User: The target is the phosphohistidine phosphatase SixA from Kangiella: MKVWIMRHGDAPYIDGERQLSESGKQDVAQMSQRLADILKQQELELELMLASPYLRAQQTADIVEQELMNAKVRPFLREQEPLLRSESDPAMTASYVEALPQSTILLVSHMPLVANLLASWLPHQGRYFPTSAIAEIDFEGDKPNLSSFYEPQ

The starting antibody Fv, numbered sequentially along each chain, is: VH: EVQLVQSGAEVKKPGESLKISCKGSGYTSTKSWIGWVRQMPGKGLEWMGVILIGFSFTRYSPSFQGQVTISADKSISTAYLQWSSLKASDTAMYYCARPERGTSRRRRRRTRSVWGKGTTVTVSS VL: QSVLTQPPSASGTPGQRVTISCSGSSSNTVLYFVYWYQQLPGTAPKLFIYRKNKRASGVPDRFSGSKSGTSASLAISGLRSEDEADYYCAATLSSPIMLVFGTGTKVTVL

Here is the predicted structure of the unmutated complex.
Amino acid sequence: MKVWIMRHGDAPYIDGERQLSESGKQDVAQMSQRLADILKQQELELELMLASPYLRAQQTADIVEQELMNAKVRPFLREQEPLLRSESDPAMTASYVEALPQSTILLVSHMPLVANLLASWLPHQGRYFPTSAIAEIDFEGDKPNLSSFYEPQ
Amino acid sequence: EVQLVQSGAEVKKPGESLKISCKGSGYTSTKSWIGWVRQMPGKGLEWMGVILIGFSFTRYSPSFQGQVTISADKSISTAYLQWSSLKASDTAMYYCARPERGTSRRRRRRTRSVWGKGTTVTVSS
Amino acid sequence: QSVLTQPPSASGTPGQRVTISCSGSSSNTVLYFVYWYQQLPGTAPKLFIYRKNKRASGVPDRFSGSKSGTSASLAISGLRSEDEADYYCAATLSSPIMLVFGTGTKVTVL
């Protein structure tokens, strides 16, 4: 099992609502192209993307889906997941994800939940996520392992 | 070994309440989904809903939302399916099942789905 | 609610190859995670194929699955009398956990 945890792109207030900025959209597109390369290099298909229902996370997920499609990644299931809201209980969200039948899962969420999910699987390794950052967690060994952490350039 | 043990057959009248059970044994953790599946006589299988036992967190199929109650008692690893007022159309076989999990200690071993033997519910006047 | 369509029956003589189709209610319905279950009379369904084409433990290699975007197929090569059962496909369509089941196919060995 592999899980990628992604924080939404840069999202200031625009017209009274938090939405992706133009630089946020560019960073998300860059990170999505990097994720496509990772999937190809590792010979993996993405089976599921779960994204917080908040607009900034859905806009992030829209760009990820489009960029993966443009890179010829096979279609995958996408769902809104309320347990990925920033205020969600990390222990419940971690247990929910671990119980899923899919083996390659992308989570699009917010600080602080993304850091707390990482800490839930990897004690003492919780860390700050810049916007659009992606943590890659490998569950193939005896314990979860943070194999990579990617940030936009 | 993981097993799901279901409660015995039920014969009821319309309007009566009913609560049937599904108890996990062996490697059944509080971090597992348990689901309920209906099979009407001579018909196919229908996924009713799922529960994450450790958190009593429930998701329903749209056609079953508000029609049944799924609950759990994590202290005895038991999930429940409950009707407040049975209808003749509730006559069916009811299975509990643990879905397949993507998480594995090793790639060579996959966590497999497990099904209970079923509970027959008969509702007739 | 969405259903997956299967032929109601299929038959063959011992040793023949039988195939069972499974498709969504529309030609553009994408099937995610395809499963196949065997159900013997009076018993719970048993998982035979998962993730479109992988056999569950203890399932004979004469059972194989395949998937093409919007449809899936179960093949039984070298048909045997013990293969007489109901077969159900299932797929994730819009839920990561809850499956949508097919209408079922009764396989008869002549």
């Amino acid at each position: 099992m592999k899980v990628w945890i992604m924080r939404h792109g840069d999202a200031p207030y625009i017209d009274g609502e938090r939405q992706l900025s133009e630089s946020g959209k560019q960073d998300v597109a860059q990170m999505s192209q990097r994720l496509a390369d990772i999937l190809k290099q590792q010979e993996l298909e993405l089976e599921l993307m779960l994204a917080s229902p908040y607009l900034r996370a859905q806009q992030t997920a829209d760009i990820v889906e489009q960029e993966l499609m443009n890179a010829k990644v096979r279609p995958f299931l996408r769902e809104q997941e309320p347990l990925l809201r920033s205020e969600s209980d990390p222990a419940m969200t971690a247990s929910y994800v671990e119980a899923l039948p899919q083996s390659t899962i992308l989570l699009v969420s917010h600080m602080p939940l993304v850091a707390n999910l990482l800490a839930s699987w990897l004690p003492h390794q919780g860390r700050y996520f810049p916007t659009s950052a992606i943590a890659e967690i490998d569950f193939e060994g005896d314990k979860p392992n943070l194999s990579s952490f990617y940030e936009p350039q | 070994e993981v097993q799901l043990v279901q409660s015995g057959a039920e014969v009821k009248k319309p309007g009566e309440s009913l609560k049937i059970s599904c108890k996990g044994s062996g490697y059944t953790s509080t971090k597992s989904w348990i689901g309920w599946v209906r099979q009407m006589p001579g018909k196919g299988l229908e996924w009713m809903g799922v529960i994450l036992i450790g958190f009593s967190f429930t998701r329903y199929s749209p056609s079953f939302q508000g029609q049944v109650t799924i609950s759990a008692d994590k202290s005895i690893s038991t999930a429940y399916l409950q009707w407040s007022s049975l209808k003749a159309s509730d006559t069916a076989m009811y299975y509990c099942a643990r879905p397949e999990r993507g998480t594995s200690r090793r790639r060579r071993r996959r966590t497999r789905s497990v099904w209970g033997k079923g509970t027959t519910v008969t509702v007739s006047s | 609610q969405s259903v997956l369509t299967q032929p109601p029956s299929a038959s063959g003589t011992p040793g023949q190859r039988v195939t069972i189709s499974c498709s969504g209610s529309s030609s553009n319905t994408v099937l995610y995670f395809v499963y196949w279950y065997q159900q013997l009379p009076g018993t719970a369904p048993k998982l035979f194929i998962y993730r479109k084409n992988k056999r569950a433990s203890g399932v004979p290699d004469r059972f194989s699955g395949s998937k093409s975007g919007t449809s899936a197929s179960l093949a039984i090569s070298g048909l045997r009398s013990e293969d007489e059962a109901d077969y159900y496909c299932a797929a994730t369509l819009s839920s990561p956990i809850m499956l949508v089941f097919g209408t079922g196919t009764k396989v008869t060995v002549l």

Expert: Every structure and binding outcome here is a computed prediction, not a measurement.

User: What does heavy R107H/light I97K do in the first trial?

Expert: Predicted binding is greatly reduced. In the parent sequence, light I97 rests against target Y96 and L100, while heavy R107 has no stable partner. The variant cannot be placed reliably on the target. Burying a charged lysine in a hydrophobic patch is a plausible cause, though the swaps are not separated.

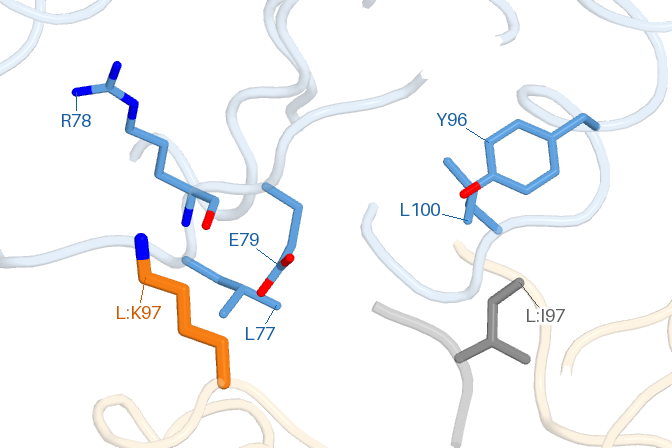
Light I97K overlaid on the earlier pose, with the old side chain gray, the new one orange and target residues, including Y96 and L100, blue. In every panel, a dashed line is a polar contact in that particular model; some don't hold up in repeat predictions, and the text doesn't count them.

User: What about light F33L?

Expert: Predicted binding is improved, and this becomes the parent sequence. Phenylalanine lies against target E47, P101 and Q102, and leucine keeps the latter two. Light P96 also gains target E79, while light I97 loses target L100. The smaller hydrophobic side chain may simply fit better.

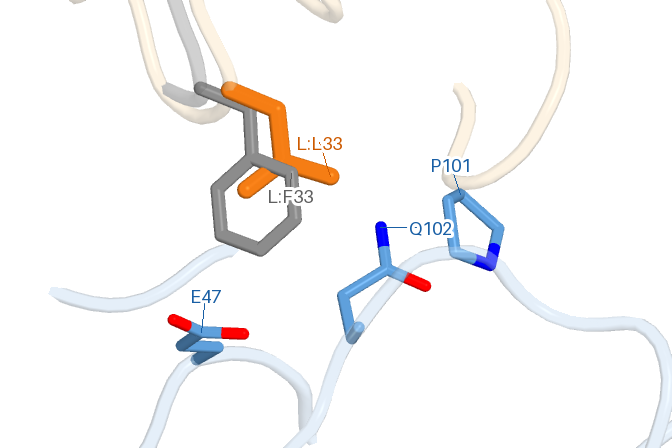
Light F33L with target E47, P101 and Q102.

User: How does heavy S104L fare?

Expert: Predicted binding is essentially unchanged, so the swap is not kept. Serine grazes target F139 and E140, whereas leucine settles against target M1, E98 and F139. Heavy R106 gains a salt bridge to target E140, but heavy R101 loses its hydrogen bond to the target E98 backbone. These changes may cancel.

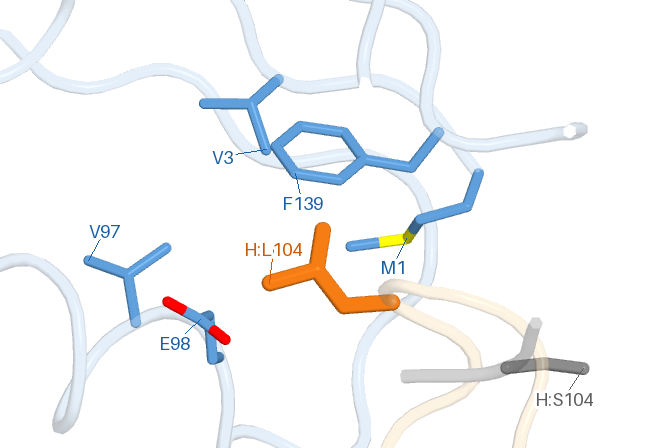
Heavy S104L near target M1, E98 and F139, with the old binder overlaid on the new pose.

User: And heavy G102S/R106E?

Expert: The predicted effect is neutral, and the parent sequence stays. The backbone hydrogen bond between heavy G102 and target L100 gives way to one from serine to the target P101 backbone, perhaps an even trade. Heavy position 106 makes no lasting contact with either charge.

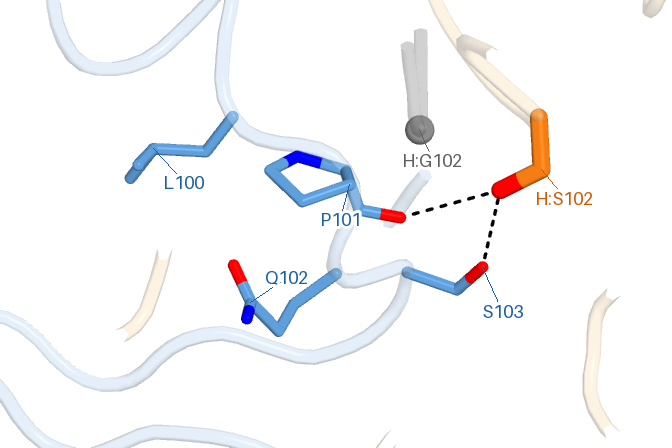
Heavy G102S with target L100, P101, Q102 and S103.

User: What happens with heavy S104Y/light S95L?

Expert: The pair is predicted to weaken binding and is dropped. Heavy position 104 goes from brushing target F139 and E140 to brushing M1 and F139. Light L95 adds only a glancing contact with target E79 to serine's with L77. Neither larger side chain packs firmly, but the contacts do not explain the loss.

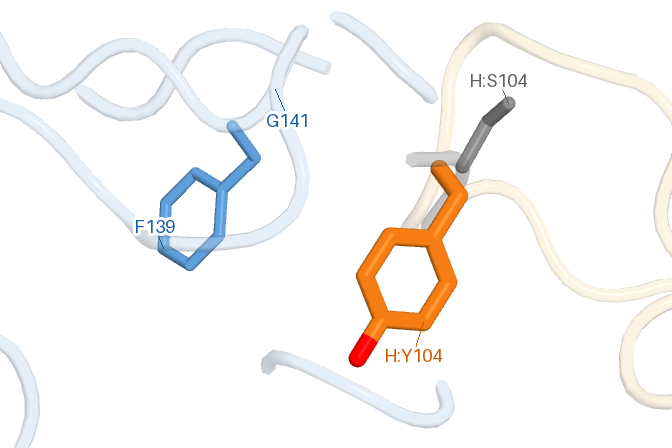
Heavy S104Y with target F139 and G141.

User: What does light R51N/P96S do?

Expert: It is computed to be unfavorable and is not kept. Light R51 forms a salt bridge with target E47 and hydrogen bonds to target S103 and the P101 backbone. The shorter, neutral asparagine hardly reaches E47. Light S96 retains target L48 and Q102 and adds hydrogen bonds to E79, but gives up proline's packing against target L77, E79 and L100. Either loss could be responsible.

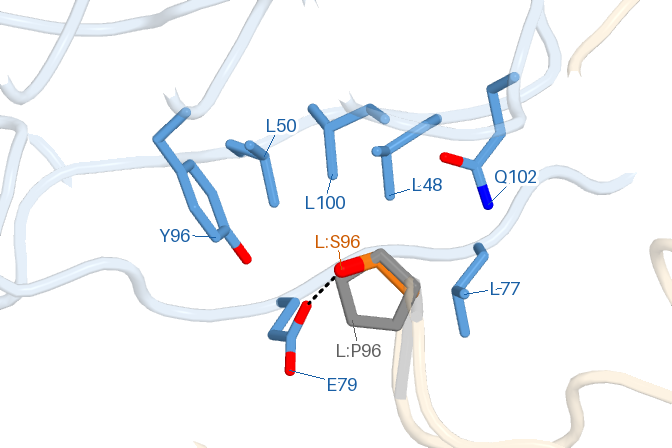
Light P96S with target L48, L77, E79, L100 and Q102.

User: How about heavy R101H/light Y32E?

Expert: Predicted binding is reduced, so the parent sequence stands. Heavy R101 hydrogen-bonds to the target E98 backbone and leans on A99, while histidine shifts these roles to target A99 and P101. Light E32 trades tyrosine's packing against target F76 and L77 for a salt bridge with target R74. Heavy L52 also loses target Y96. The new charge pair apparently cannot offset the other changes.

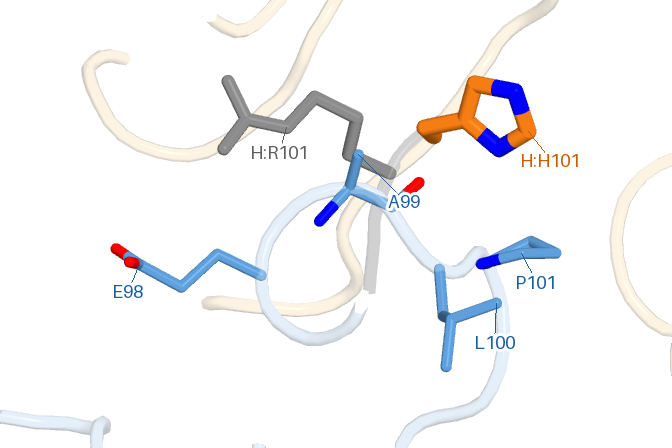
Heavy R101H with target E98, A99, L100 and P101.

User: And light Y32D/S95P?

Expert: Predicted binding is about the same, and neither swap is kept. Light D32 also exchanges aromatic packing for a salt bridge with target R74, but sits near the similarly negative target E45. Light position 95 skims target Y96 instead of L77. The pose shifts: heavy W33 gains hydrogen bonds to target S95, heavy L52 moves from target Y96 to M92, and heavy F55 and F57 lose target S95 and Y96, respectively. Light Y32 thus seems replaceable, at least in this combination.

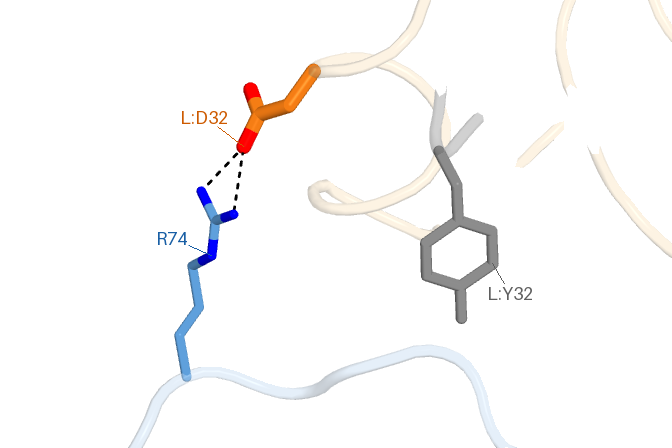
Light Y32D near target R74, with the old binder overlaid on the new pose.

User: What comes of light R51Y/P96S?

Expert: The predicted effect is negative, and the pair is discarded. Light Y51 offers only a hydrogen bond to target E47 in place of arginine's network. Light S96 again trades packing for hydrogen bonds to target E79. Heavy R59 gains a salt bridge to target E79 and a hydrogen bond to target Y96, apparently too little to compensate. Since both light R51 swaps come with P96S, their own cost remains unknown.

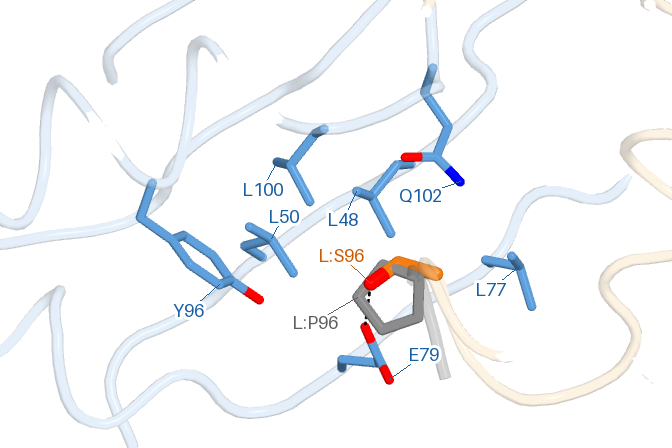
Light P96S with target L48, L77, E79, Y96 and L100.

User: What does heavy R107K do?

Expert: It leaves predicted binding unchanged and is not adopted. Arginine only grazes target E140, and lysine finds no regular partner. Light P96 loses its contact with target E79 at no evident cost.

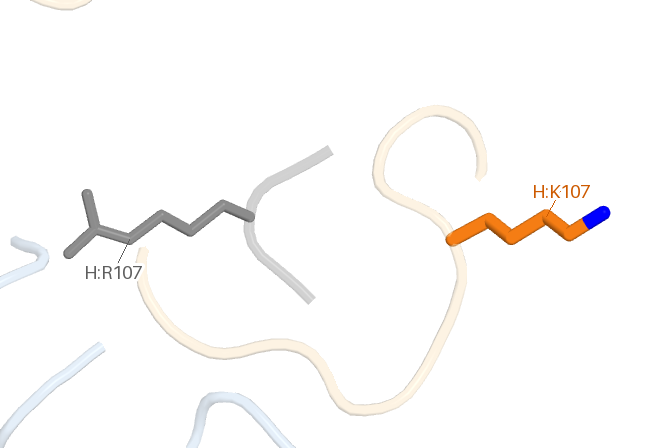
Heavy R107K with the old binder overlaid on the new pose and no target residue close enough to draw.

User: And light L33Y?

Expert: This swap is predicted to weaken binding sharply, so leucine stays. Tyrosine lies against target E47 and hydrogen-bonds to it, but abandons leucine's contacts with target P101 and Q102. Light P96 also loses target L77. Since leucine outperforms phenylalanine too, the site probably prefers a compact aliphatic group, and the hydroxyl may make a ring still harder to accommodate.

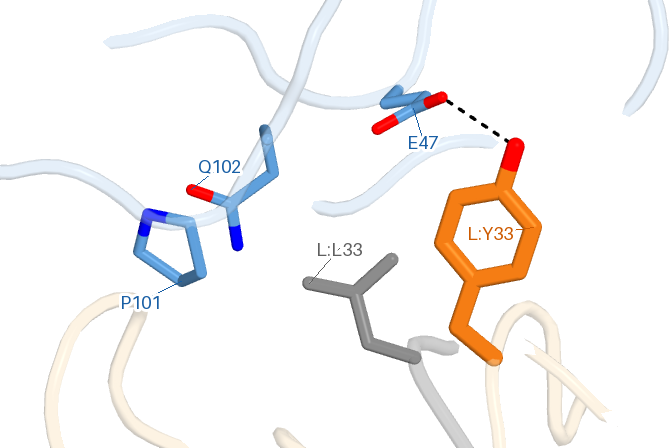
Light L33Y with target E47, P101 and Q102.

User: How does light P96F fare?

Expert: Predicted binding is reduced, and proline is retained. It nestles among target L48, L77, E79 and L100, with a backbone hydrogen bond to target Q102. Phenylalanine loses all of this and merely brushes target Y96. The site seems to need proline's small size or rigid backbone more than extra hydrophobic surface.

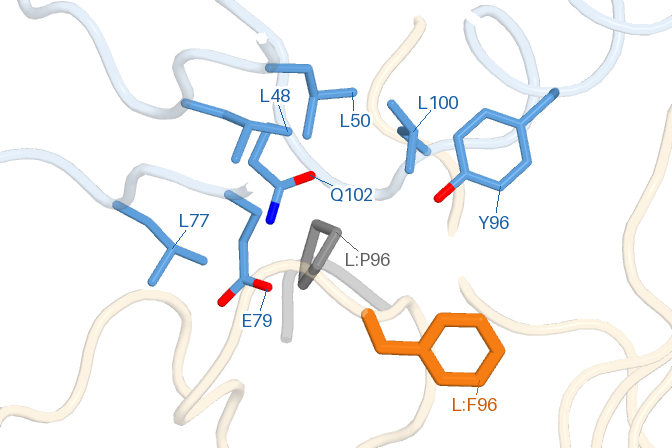
Light P96F with target L48, L77, E79, Y96, L100 and Q102.

User: What about light L31N/T92P?

Expert: The pair is computed to be favorable and becomes the parent sequence. Neither old residue touches the target consistently. Now light N31 hydrogen-bonds to target E45, and light P92 rests against target P101. Heavy W33 gains hydrogen bonds to target S95, heavy L52 moves from target Y96 to M92, and heavy F55 and F57 release target S95 and Y96, respectively. The same heavy-chain changes accompany the neutral light Y32D/S95P, so the benefit may lie in the new light-chain contacts, though neither swap can be credited alone.

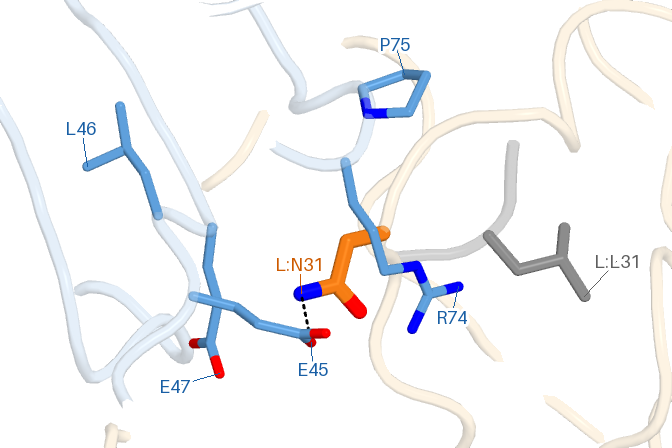
Light L31N near target E45, E47 and R74, with the old binder overlaid on the new pose.

User: What happens with light I97L/L99R?

Expert: The predicted effect is negative, so the parent sequence holds. Light I97 contacts target Y96, and leucine extends this to target A99 and L100. Light position 99 only skims target P101 as either residue. Heavy R59 stops packing against target Y96, which may contribute.

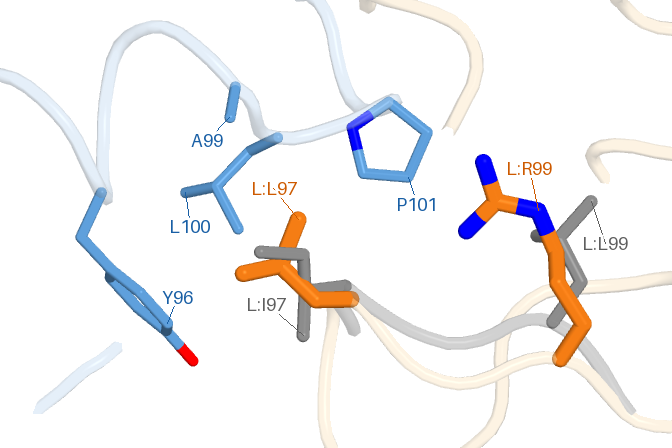
Light I97L/L99R with target Y96, A99, L100 and P101.

User: And light I97L alone?

Expert: It too is predicted to weaken binding and is dropped. Leucine again adds target A99 and L100, but heavy G102 and W33 lose their hydrogen bonds to the backbones of target L100 and S95, respectively. Light Y32 replaces light L33 against target E47. Leucine's different branching may unsettle its neighbors, so more local contact need not mean a better interface.

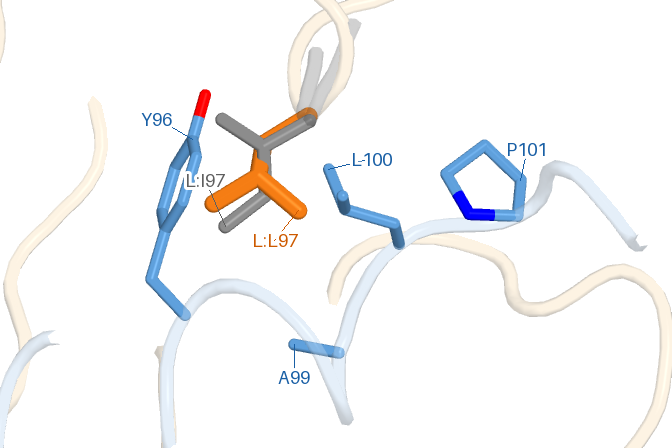
Light I97L with target Y96, A99, L100 and P101.

User: What does heavy G54K/light I97L do?

Expert: Predicted binding is reduced, and the pair is not kept. Heavy position 54 has no stable contact before or after. Light L97 spreads as before and light Y32 gains target E47, but heavy W33 loses its bond to the target S95 backbone, and heavy L52 and R59 lose packing against target M92 and Y96, respectively. Leucine is the likely cause, given its effect alone.

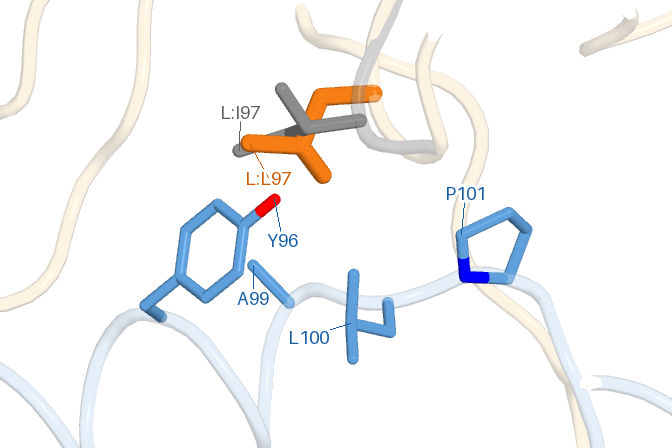
Light I97L beside target Y96, A99, L100 and P101.

User: Which design is best overall, and what does this target want?

Expert: The best predicted binder carries light L31N/F33L/T92P: VH: EVQLVQSGAEVKKPGESLKISCKGSGYTSTKSWIGWVRQMPGKGLEWMGVILIGFSFTRYSPSFQGQVTISADKSISTAYLQWSSLKASDTAMYYCARPERGTSRRRRRRTRSVWGKGTTVTVSS VL: QSVLTQPPSASGTPGQRVTISCSGSSSNTVNYLVYWYQQLPGTAPKLFIYRKNKRASGVPDRFSGSKSGTSASLAISGLRSEDEADYYCAAPLSSPIMLVFGTGTKVTVL

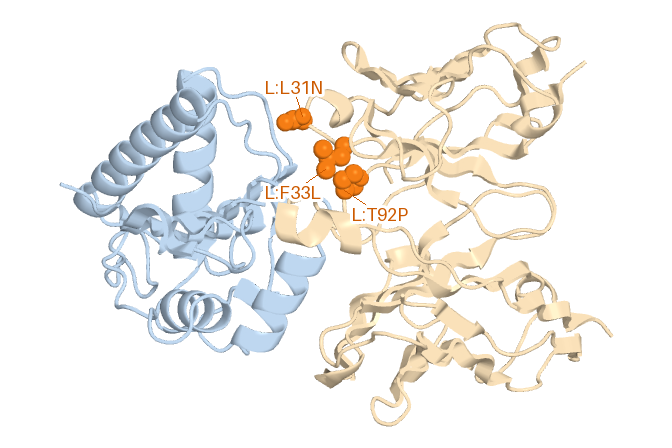
The whole final complex, with the target pale blue, the binder pale orange and the changed side chains as orange spheres.

In the heavy chain, the predictions favor a design with hydrophobic W33, L52, F55 and F57 along the target helix spanning A91 to A99. Heavy R59 pairs with target E81, and heavy R101 and G102 bond to the target backbone at E98 and L100. The hydrophobic group and heavy R59 are never swapped, so their importance is inferred from contacts alone.

In the light chain, the predictions favor leucine at 33 beside target Q102, proline at 96 against target L48 and L100, and isoleucine at 97 on target Y96. They also favor polar light N31 together with compact light P92, and probably arginine at light 51 facing target E47.

They argue against aromatic rings at light 33 and 96, and against leucine or, less certainly, lysine at light 97. The swaps tried at heavy 104, 106 and 107 bring no predicted gain.